Q: The target is a DUF1433 domain-containing protein from Listeriaceae: MKEKENQKAEDELAELIAIEKPRIEKYFKYNFIGVNQVTVTGAEIHPTGIPHIKGYVNNDKDLYFNAAVHKDHFDGDLSIPYELEEKQKSDLSVLEIEEHEKGNKE

The starting antibody Fv, numbered sequentially along each chain, is: VH: QVQLVQSGAEVKKPGASVKVSCKASGYTFDNYAFHWVRQAPGQGLEWMGYIYSKFSVAKYNEKFRGKATMTSDTSASTAYMELSSLRSDDTAVYYCARVKDYGVGFAYWGQGTTVTVSS VL: DIVMTQSPSTLSASVGDRVTITCKASQDISDELAWYQQKPGKAPKLLISDADTLQSGVPSRFSGSGSGTEFTLTISSLQPDDFATYFCQQFSDDSVTFGQGTKLEIK

Co-folded model of the target and the binder:
């Protein structure tokens, strides 16, 4: 019973990663200078009860991130160290980026 | 507008059980965990746990494991907490709460449900 | 479990006073701390999130500071509406514990 419940929760978090990793990658690609690779190391439910996806960028574990998934999807709520924050050039949400991309398809 | 509306006050005998409800409106029910917090008369706040239906997760403060059972009904946008084997020291106000959209903190609270356990 | 210890337990003050309430965590909680105000018979009201972020609709006389293990809630000029009980809460581990509360009373 307990092992089956844990497996269900693990499966849901793995599905969350699969859905949200492309959105996190897009956010970094548009808003940061020099972020070429995103590695997700896992997901967990934060003590607030909000899902978080963790990882790092550019194969550098010191450039870590913690992405909070509010509401339906990751949309820009990101906790990062100062060294990664220095690479940030904008703060467009993923929804705004998608709107921007639609406007540029001509 | 986010609202949490709880069921009414309950008076119970020791050994009975009670089920408190918390109906949510103004947002997508499955997108947030529901926390339960109790406050005994003249006392501080105690976090009891949360339920997050979307991820099939219920987390309990160990103090309340076996005492409290948290469930939900997504179709009714309602969270429930059942207290079993009631004792007089279970007398308290029980709140449901939801976190703010960003950062930490419970931004939304139900009005509280007073449960009185007396012989 | 992370223990949150508030001081003082009770504080007497007059309208216009500057008051400070402290909360100490038993271990590093970064900035994952919230402050609440509670009046008798009412649910708590969130004042401050993430140690120092003032919530919408909360008067600017309220402020929060701190990081790690020590945190402060300050009311710069006490108003009659501010007499209440104040709680801190940590969100750094699975227990999400509250401080025991500080009752702010009229002098």
């Amino acid at each position: 019973m307990k092992e089956k419940e844990n497996q269900k929760a693990e499966d849901e978090l793995a599905e969350l990663i699969a859905i949200e990793k492309p959105r996190i990658e897009k956010y970094f690609k548009y808003n940061f200078i020099g972020v070429n690779q995103v590695t997700v190391t896992g997901a967990e439910i934060h003590p607030t009860g909000i899902p978080h996806i963790k990882g790092y960028v550019n194969n550098d574990k010191d450039l870590y991130f913690n992405a909070a998934v509010h509401k339906d999807h990751f949309d820009g709520d990101l906790s990062i160290p100062y060294e990664l924050e220095e690479k940030q050039k904008s703060d467009l949400s993923v929804l705004e980026i998608e709107e921007h991309e639609k406007g540029n398809k001509e | 507008q986010v609202q949490l509306v709880q069921s009414g006050a309950e008076v119970k005998k020791p050994g009975a059980s009670v089920k408190v409800s918390c109906k949510a409106s103004g947002y997508t029910f499955d997108n947030y965990a529901f926390h339960w917090v109790r406050q005994a008369p003249g006392q501080g706040l105690e976090w009891m746990g949360y339920i997050y239906s979307k991820f099939s997760v219920a987390k309990y403060n160990e103090k309340f494991r076996g005492k409290a059972t948290m469930t939900s009904d997504t179709s009714a946008s309602t969270a429930y907490m059942e207290l079993s084997s009631l004792r007089s020291d279970d007398t308290a106000v029980y709140y449901c709460a939801r976190v703010k959209d960003y950062g930490v903190g419970f931004a939304y609270w139900g009005q509280g449900t007073t449960v009185t356990v007396s012989s | 479990d992370i223990v949150m210890t508030q001081s003082p337990s009770t504080l007497s003050a007059s309208v216009g006073d500057r008051v400070t309430i402290t909360c100490k965590a038993s271990q590093d909680i970064s900035d994952e701390l919230a402050w609440y105000q509670q009046k008798p018979g009412k649910a708590p009201k969130l004042l401050i999130s993430d140690a120092d972020t003032l919530q919408s609709g909360v008067p600017s006389r309220f402020s929060g500071s701190g990081s790690g293990t020590e945190f402060t809630l300050t009311i710069s000029s006490l108003q009659p509406d501010d007499f209440a009980t104040y709680f801190c809460q940590q969100f750094s581990d699975d227990s999400v514990t509250f401080g025991q509360g500080t009752k702010l009373e009229i002098k």

A: All structures and binding outcomes here are computer predictions, not measurements.

Q: Is the antibody a worse binder after light-chain F91N?

A: Yes, it is predicted to bind far worse. Phe91, in CDR-L3, rests against target Thr48, and with asparagine no reliable binding pose emerges. A small polar amide probably cannot replace the ring's broad nonpolar surface. The starting design remains the incumbent.

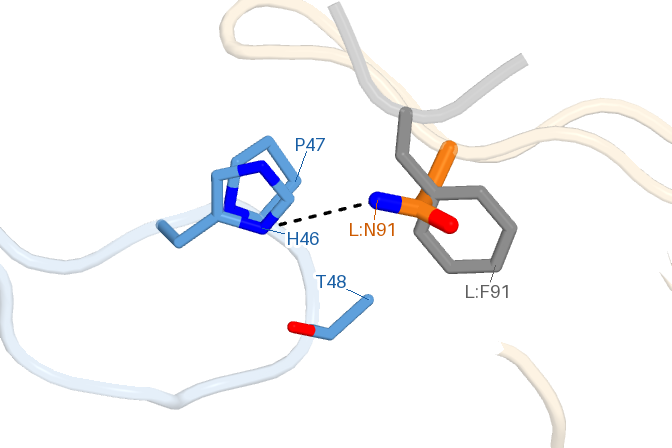
Light-chain F91N near target His46, Pro47 and Thr48, with the old side chain gray, the new one orange and target residues blue. In every panel, a dashed line is a polar contact in that particular model; the discussion ignores those that don't recur across predictions.

Q: If the incumbent acquires heavy-chain N31K, which way does binding move?

A: Downward, the prediction says. Asn31, in CDR-H1, touches target Lys71 and hydrogen-bonds to target Asp72. The lysine variant cannot be placed with confidence. Although lysine could pair with the aspartate, it may be too long or be repelled by the target's own lysine.

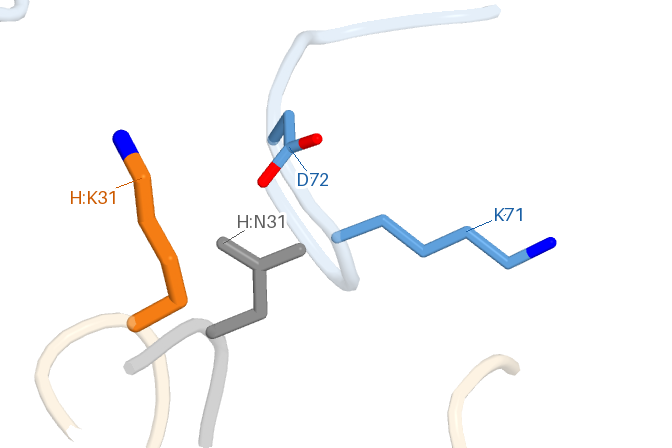
Heavy-chain N31K beside target Lys71 and Asp72.

Q: Is heavy-chain V104P a gain or a loss?

A: Seemingly a wash for predicted binding, so the incumbent stays. Valine in this CDR-H3 position contacts target Thr48, and proline adds Ile50. The backbone hydrogen bond to target His70 shifts from heavy-chain Asp101 to Gly103, while light-chain Glu32 loses its bond to target His46. These changes may cancel out.

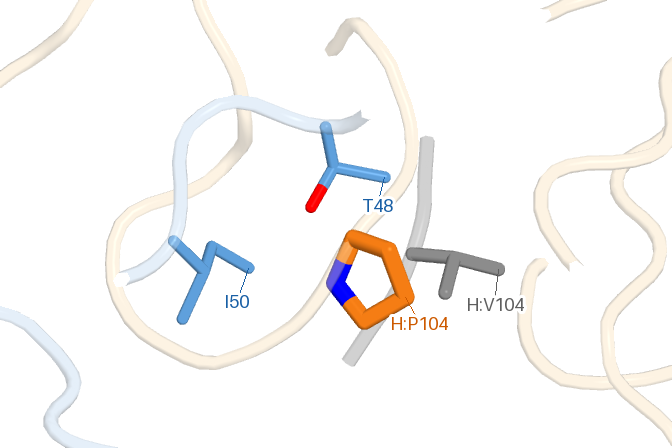
Heavy-chain V104P with target Thr48 and Ile50, the old binder overlaid on the new pose.

Q: Does light-chain E32N hurt or help?

A: It hurts predicted binding. Glu32, in CDR-L1, hydrogen-bonds to target His46, whereas the variant has no dependable pose. Asparagine is shorter and uncharged, so it may lack both the reach and the attraction.

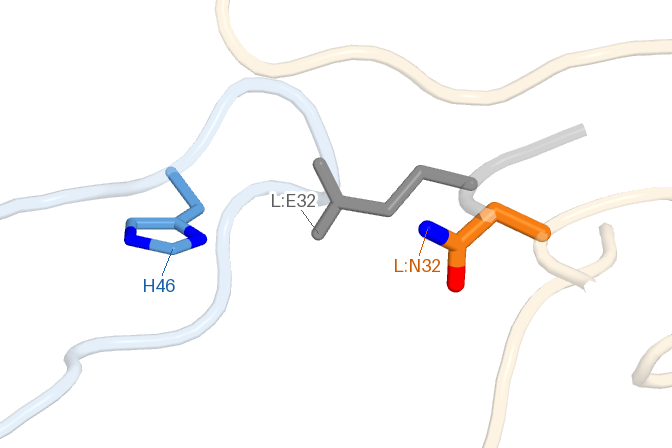
Light-chain E32N next to target His46.

Q: Does light-chain D94I improve binding, or is it a liability?

A: It is a predicted liability. Asp94, in CDR-L3, only grazes target Pro47, and isoleucine leaves the complex uncertain. So faint a contact does not explain the loss; perhaps aspartate supports the loop's shape.

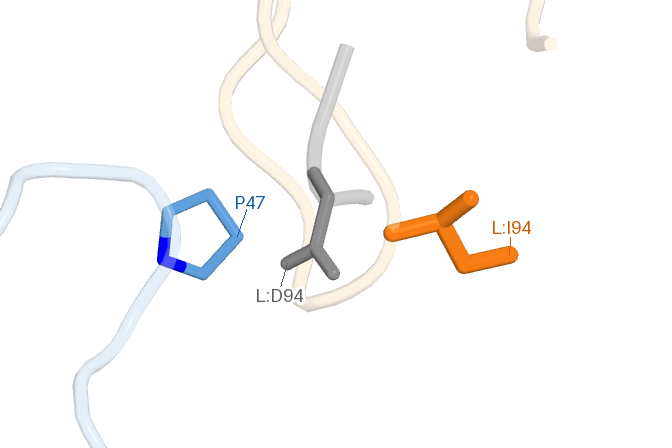
Light-chain D94I near target Pro47, the variant overlaid on the earlier pose.

Q: Does light-chain E32R leave a worse binder than the incumbent?

A: Yes, it is expected to bind worse. Arginine puts a long, positive side chain where glutamate bonds to target His46, and no convincing pose results. With both neutral and positive replacements losing, this position seems to prefer an acid.

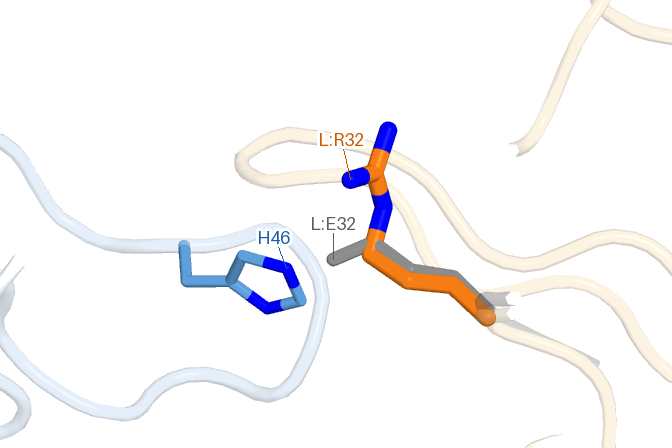
Light-chain E32R near target His46, the variant overlaid on the earlier pose.

Q: Where does binding go with heavy-chain F55Y?

A: Probably nowhere; the prediction stays flat. Phe55, in CDR-H2, lies against target Glu12, Leu13 and Leu16 on a helix, plus Ile45 and Pro51 on strands. Tyrosine keeps all of them, suggesting that the ring does the work and the hydroxyl adds little. Phenylalanine stays.

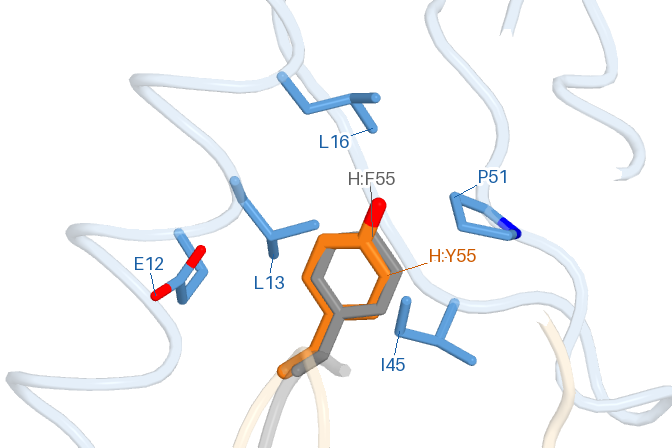
Heavy-chain F55Y among target Glu12, Leu13, Leu16, Ile45 and Pro51.

Q: Is the heavy-chain Y52F substitution a gain or a loss?

A: A predicted gain, and it becomes the incumbent. Either ring at this CDR-H2 position sits on target Gly49 and Pro51, so the contacts do not explain the difference. Possibly this nonpolar patch offers the hydroxyl nothing in return for the water it gives up.

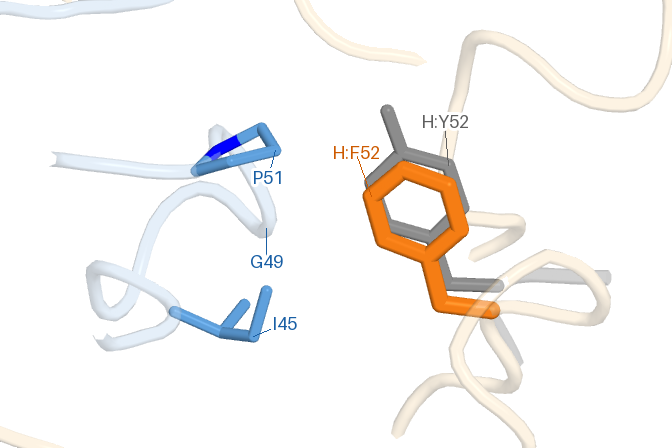
Heavy-chain Y52F with target Ile45, Gly49 and Pro51.

Q: Does light-chain D94Y help or hurt?

A: It hurts predicted binding badly. Aspartate's glancing contact with target Pro47 gives way to an unresolved pose. Isoleucine and tyrosine both lose here, which suggests that the loop needs a small or acidic residue more than extra surface.

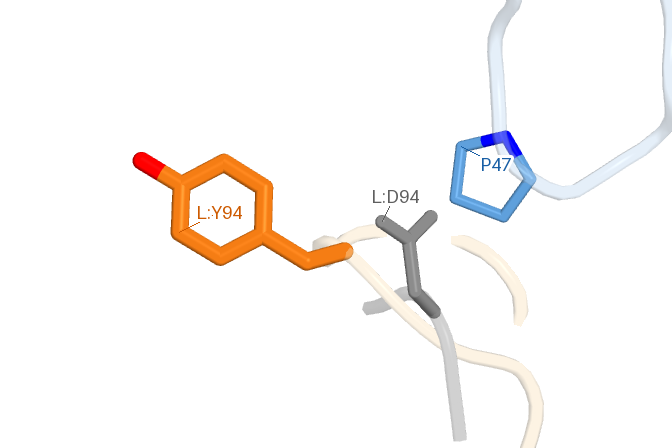
Light-chain D94Y beside target Pro47.

Q: Is heavy-chain F55S an improvement or a liability?

A: A large liability, as modelled, with no trustworthy pose. Serine is probably too small and polar to cover target Leu13, Leu16, Ile45 and Pro51 as phenylalanine and tyrosine do.

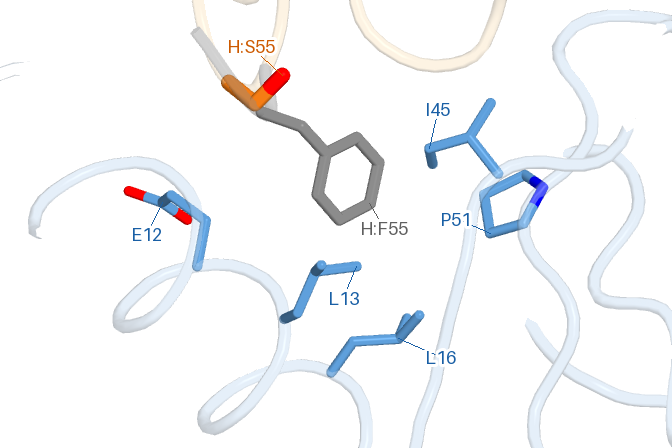
Heavy-chain F55S with target Glu12, Leu13, Leu16, Ile45 and Pro51, the variant overlaid on the earlier pose.

Q: Is the incumbent a worse binder after heavy-chain F52L?

A: No, it is predicted to bind better, and leucine is carried forward. The side chain trades target Gly49 and Pro51 for Ile45, which heavy-chain Tyr50 stops touching. A branched aliphatic group may fit against that isoleucine better than a flat ring fits this site.

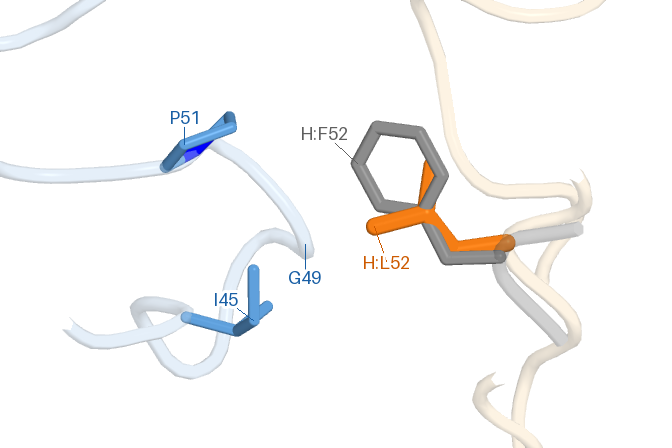
Heavy-chain F52L with target Ile45, Gly49 and Pro51.

Q: If the incumbent takes on heavy-chain K100Y, which way does binding move?

A: Sharply downward in the prediction. Lys100, in CDR-H3, just brushes target His70, and tyrosine finds no lasting target contact. Nearby, heavy-chain Tyr102 loses its backbone hydrogen bond to target His70 and its contact with Asp77. The added ring or missing charge may disturb the loop as a whole.

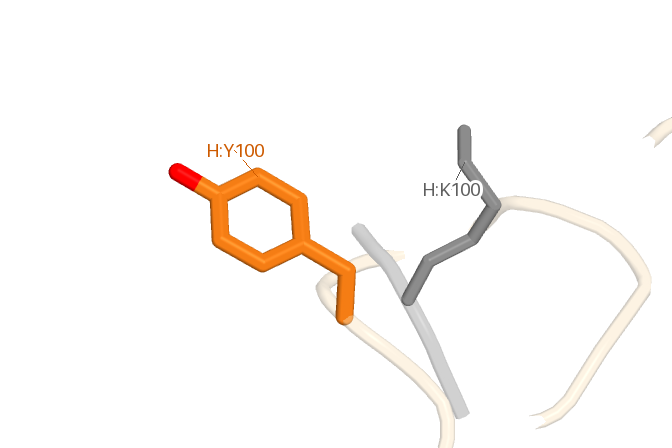
Heavy-chain K100Y, the old binder overlaid on the new pose, with no target residue close enough to draw.

Q: Does light-chain F91D count as a gain or a loss?

A: A large predicted loss. The ring against target Thr48 is gone, and the pose is again uncertain. Aspartate fares like neutral asparagine in the first round, so lost nonpolar bulk is a likelier cause than charge alone.

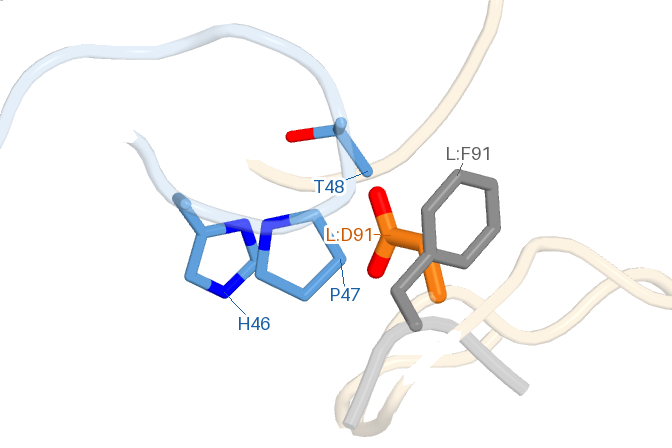
Light-chain F91D near target His46, Pro47 and Thr48.

Q: Does heavy-chain G103S hurt or help?

A: It helps predicted binding and joins the incumbent. Glycine in this CDR-H3 position skims target Thr48 and His70; serine skims only Thr48. Elsewhere, heavy-chain Asn31 gains contact with target His70, heavy-chain Ala33 meets target Gly49, and heavy-chain Lys54 hydrogen-bonds to the backbone of target Lys71. Heavy-chain Ser56 stops resting on target Lys8, and heavy-chain Tyr102 loses its backbone bond to target His70, so losing that bond hardly explains the K100Y result alone. The benefit looks indirect, perhaps from a less flexible loop reseating the antibody.

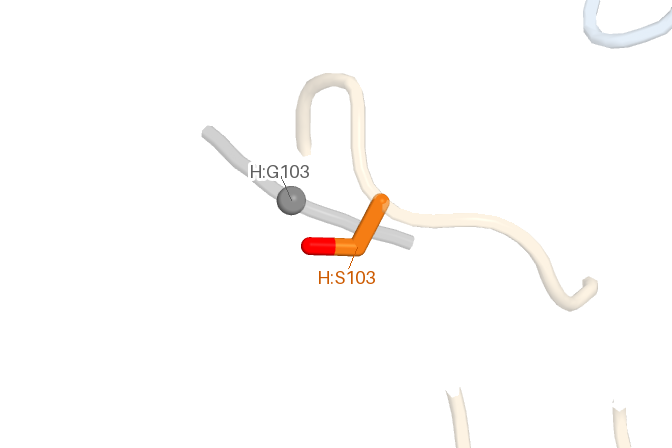
Heavy-chain G103S, with no target residue close enough to draw.

Q: Does heavy-chain F55H improve binding, or is it a liability?

A: It is a severe predicted liability. Phe55 now covers target Glu12, Leu13, Ile45 and Pro51, and histidine yields no credible pose. Aromatic character alone seems insufficient: this patch accepts phenylalanine or tyrosine, but apparently not a smaller, more polar ring.

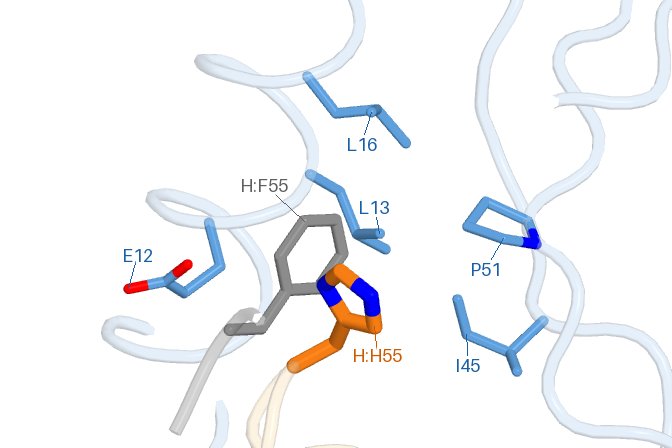
Heavy-chain F55H among target Glu12, Leu13, Leu16, Ile45 and Pro51.

Q: Is binding worse after heavy-chain Y102N?

A: No, it is predicted to be about the same, and the incumbent stays. Tyr102, in CDR-H3, lies against target Ile50, Ala68, His70 and Asp77. Asparagine keeps Ala68 and hydrogen-bonds to target His52, while heavy-chain Tyr32 loses target Ile50. The new bond may offset the reduced packing.

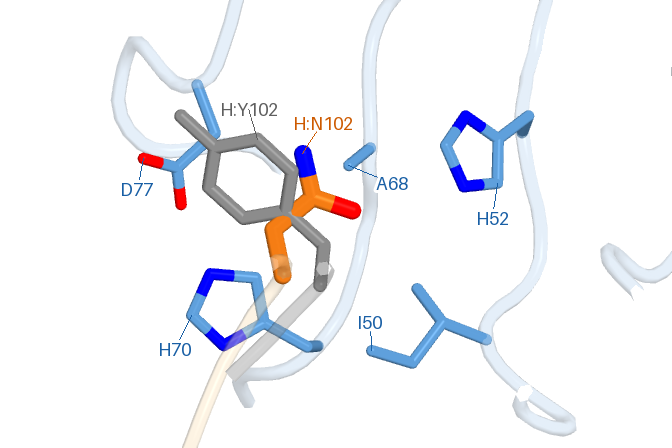
Heavy-chain Y102N with target Ile50, His52, Ala68, His70 and Asp77.

Q: Which design comes out best overall?

A: The one carrying heavy-chain Y52L/G103S, which has a confidently modelled interface and is predicted to bind far better than the start: VH: QVQLVQSGAEVKKPGASVKVSCKASGYTFDNYAFHWVRQAPGQGLEWMGYILSKFSVAKYNEKFRGKATMTSDTSASTAYMELSSLRSDDTAVYYCARVKDYSVGFAYWGQGTTVTVSS VL: DIVMTQSPSTLSASVGDRVTITCKASQDISDELAWYQQKPGKAPKLLISDADTLQSGVPSRFSGSGSGTEFTLTISSLQPDDFATYFCQQFSDDSVTFGQGTKLEIK

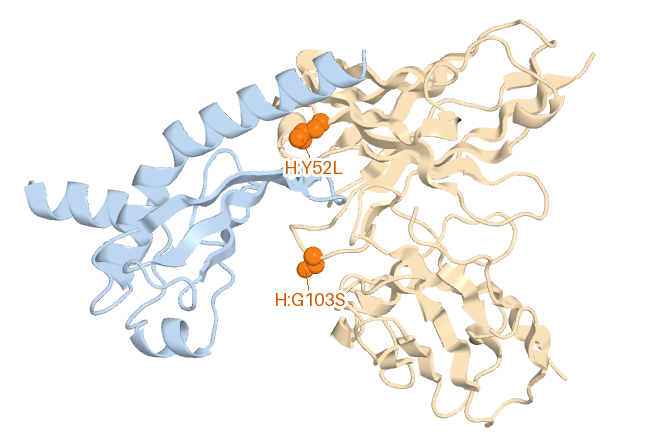
The whole final complex, target pale blue and binder pale orange, with side chains that differ from the start as orange spheres.

Q: What does this target want from a binder?

A: The predictions favor nonpolar cover over the target stretch from Ile45 to Pro51 and the adjoining helix. That means phenylalanine or tyrosine at heavy-chain 55, leucine in preference to either ring at heavy-chain 52, and light-chain Phe91 against target Thr48. Around this core, they favor keeping heavy-chain Asn31 for target Asp72 and light-chain Glu32 for target His46. The final model also bonds heavy-chain His35 to the backbone of target Thr48 and forms salt bridges from heavy-chain Glu62 and Arg65 to target Lys2 and Glu5, respectively, though no round tests these.

In the heavy-chain CDR-H3, serine is favored over glycine at 103, while Asn102 and Pro104 are tolerated without gain. The predictions argue against small or polar replacements for heavy-chain Phe55 and light-chain Phe91, positive charge at heavy-chain 31 or light-chain 32, and bulky hydrophobic replacements for light-chain Asp94 or heavy-chain Lys100, even though those two hardly touch the target.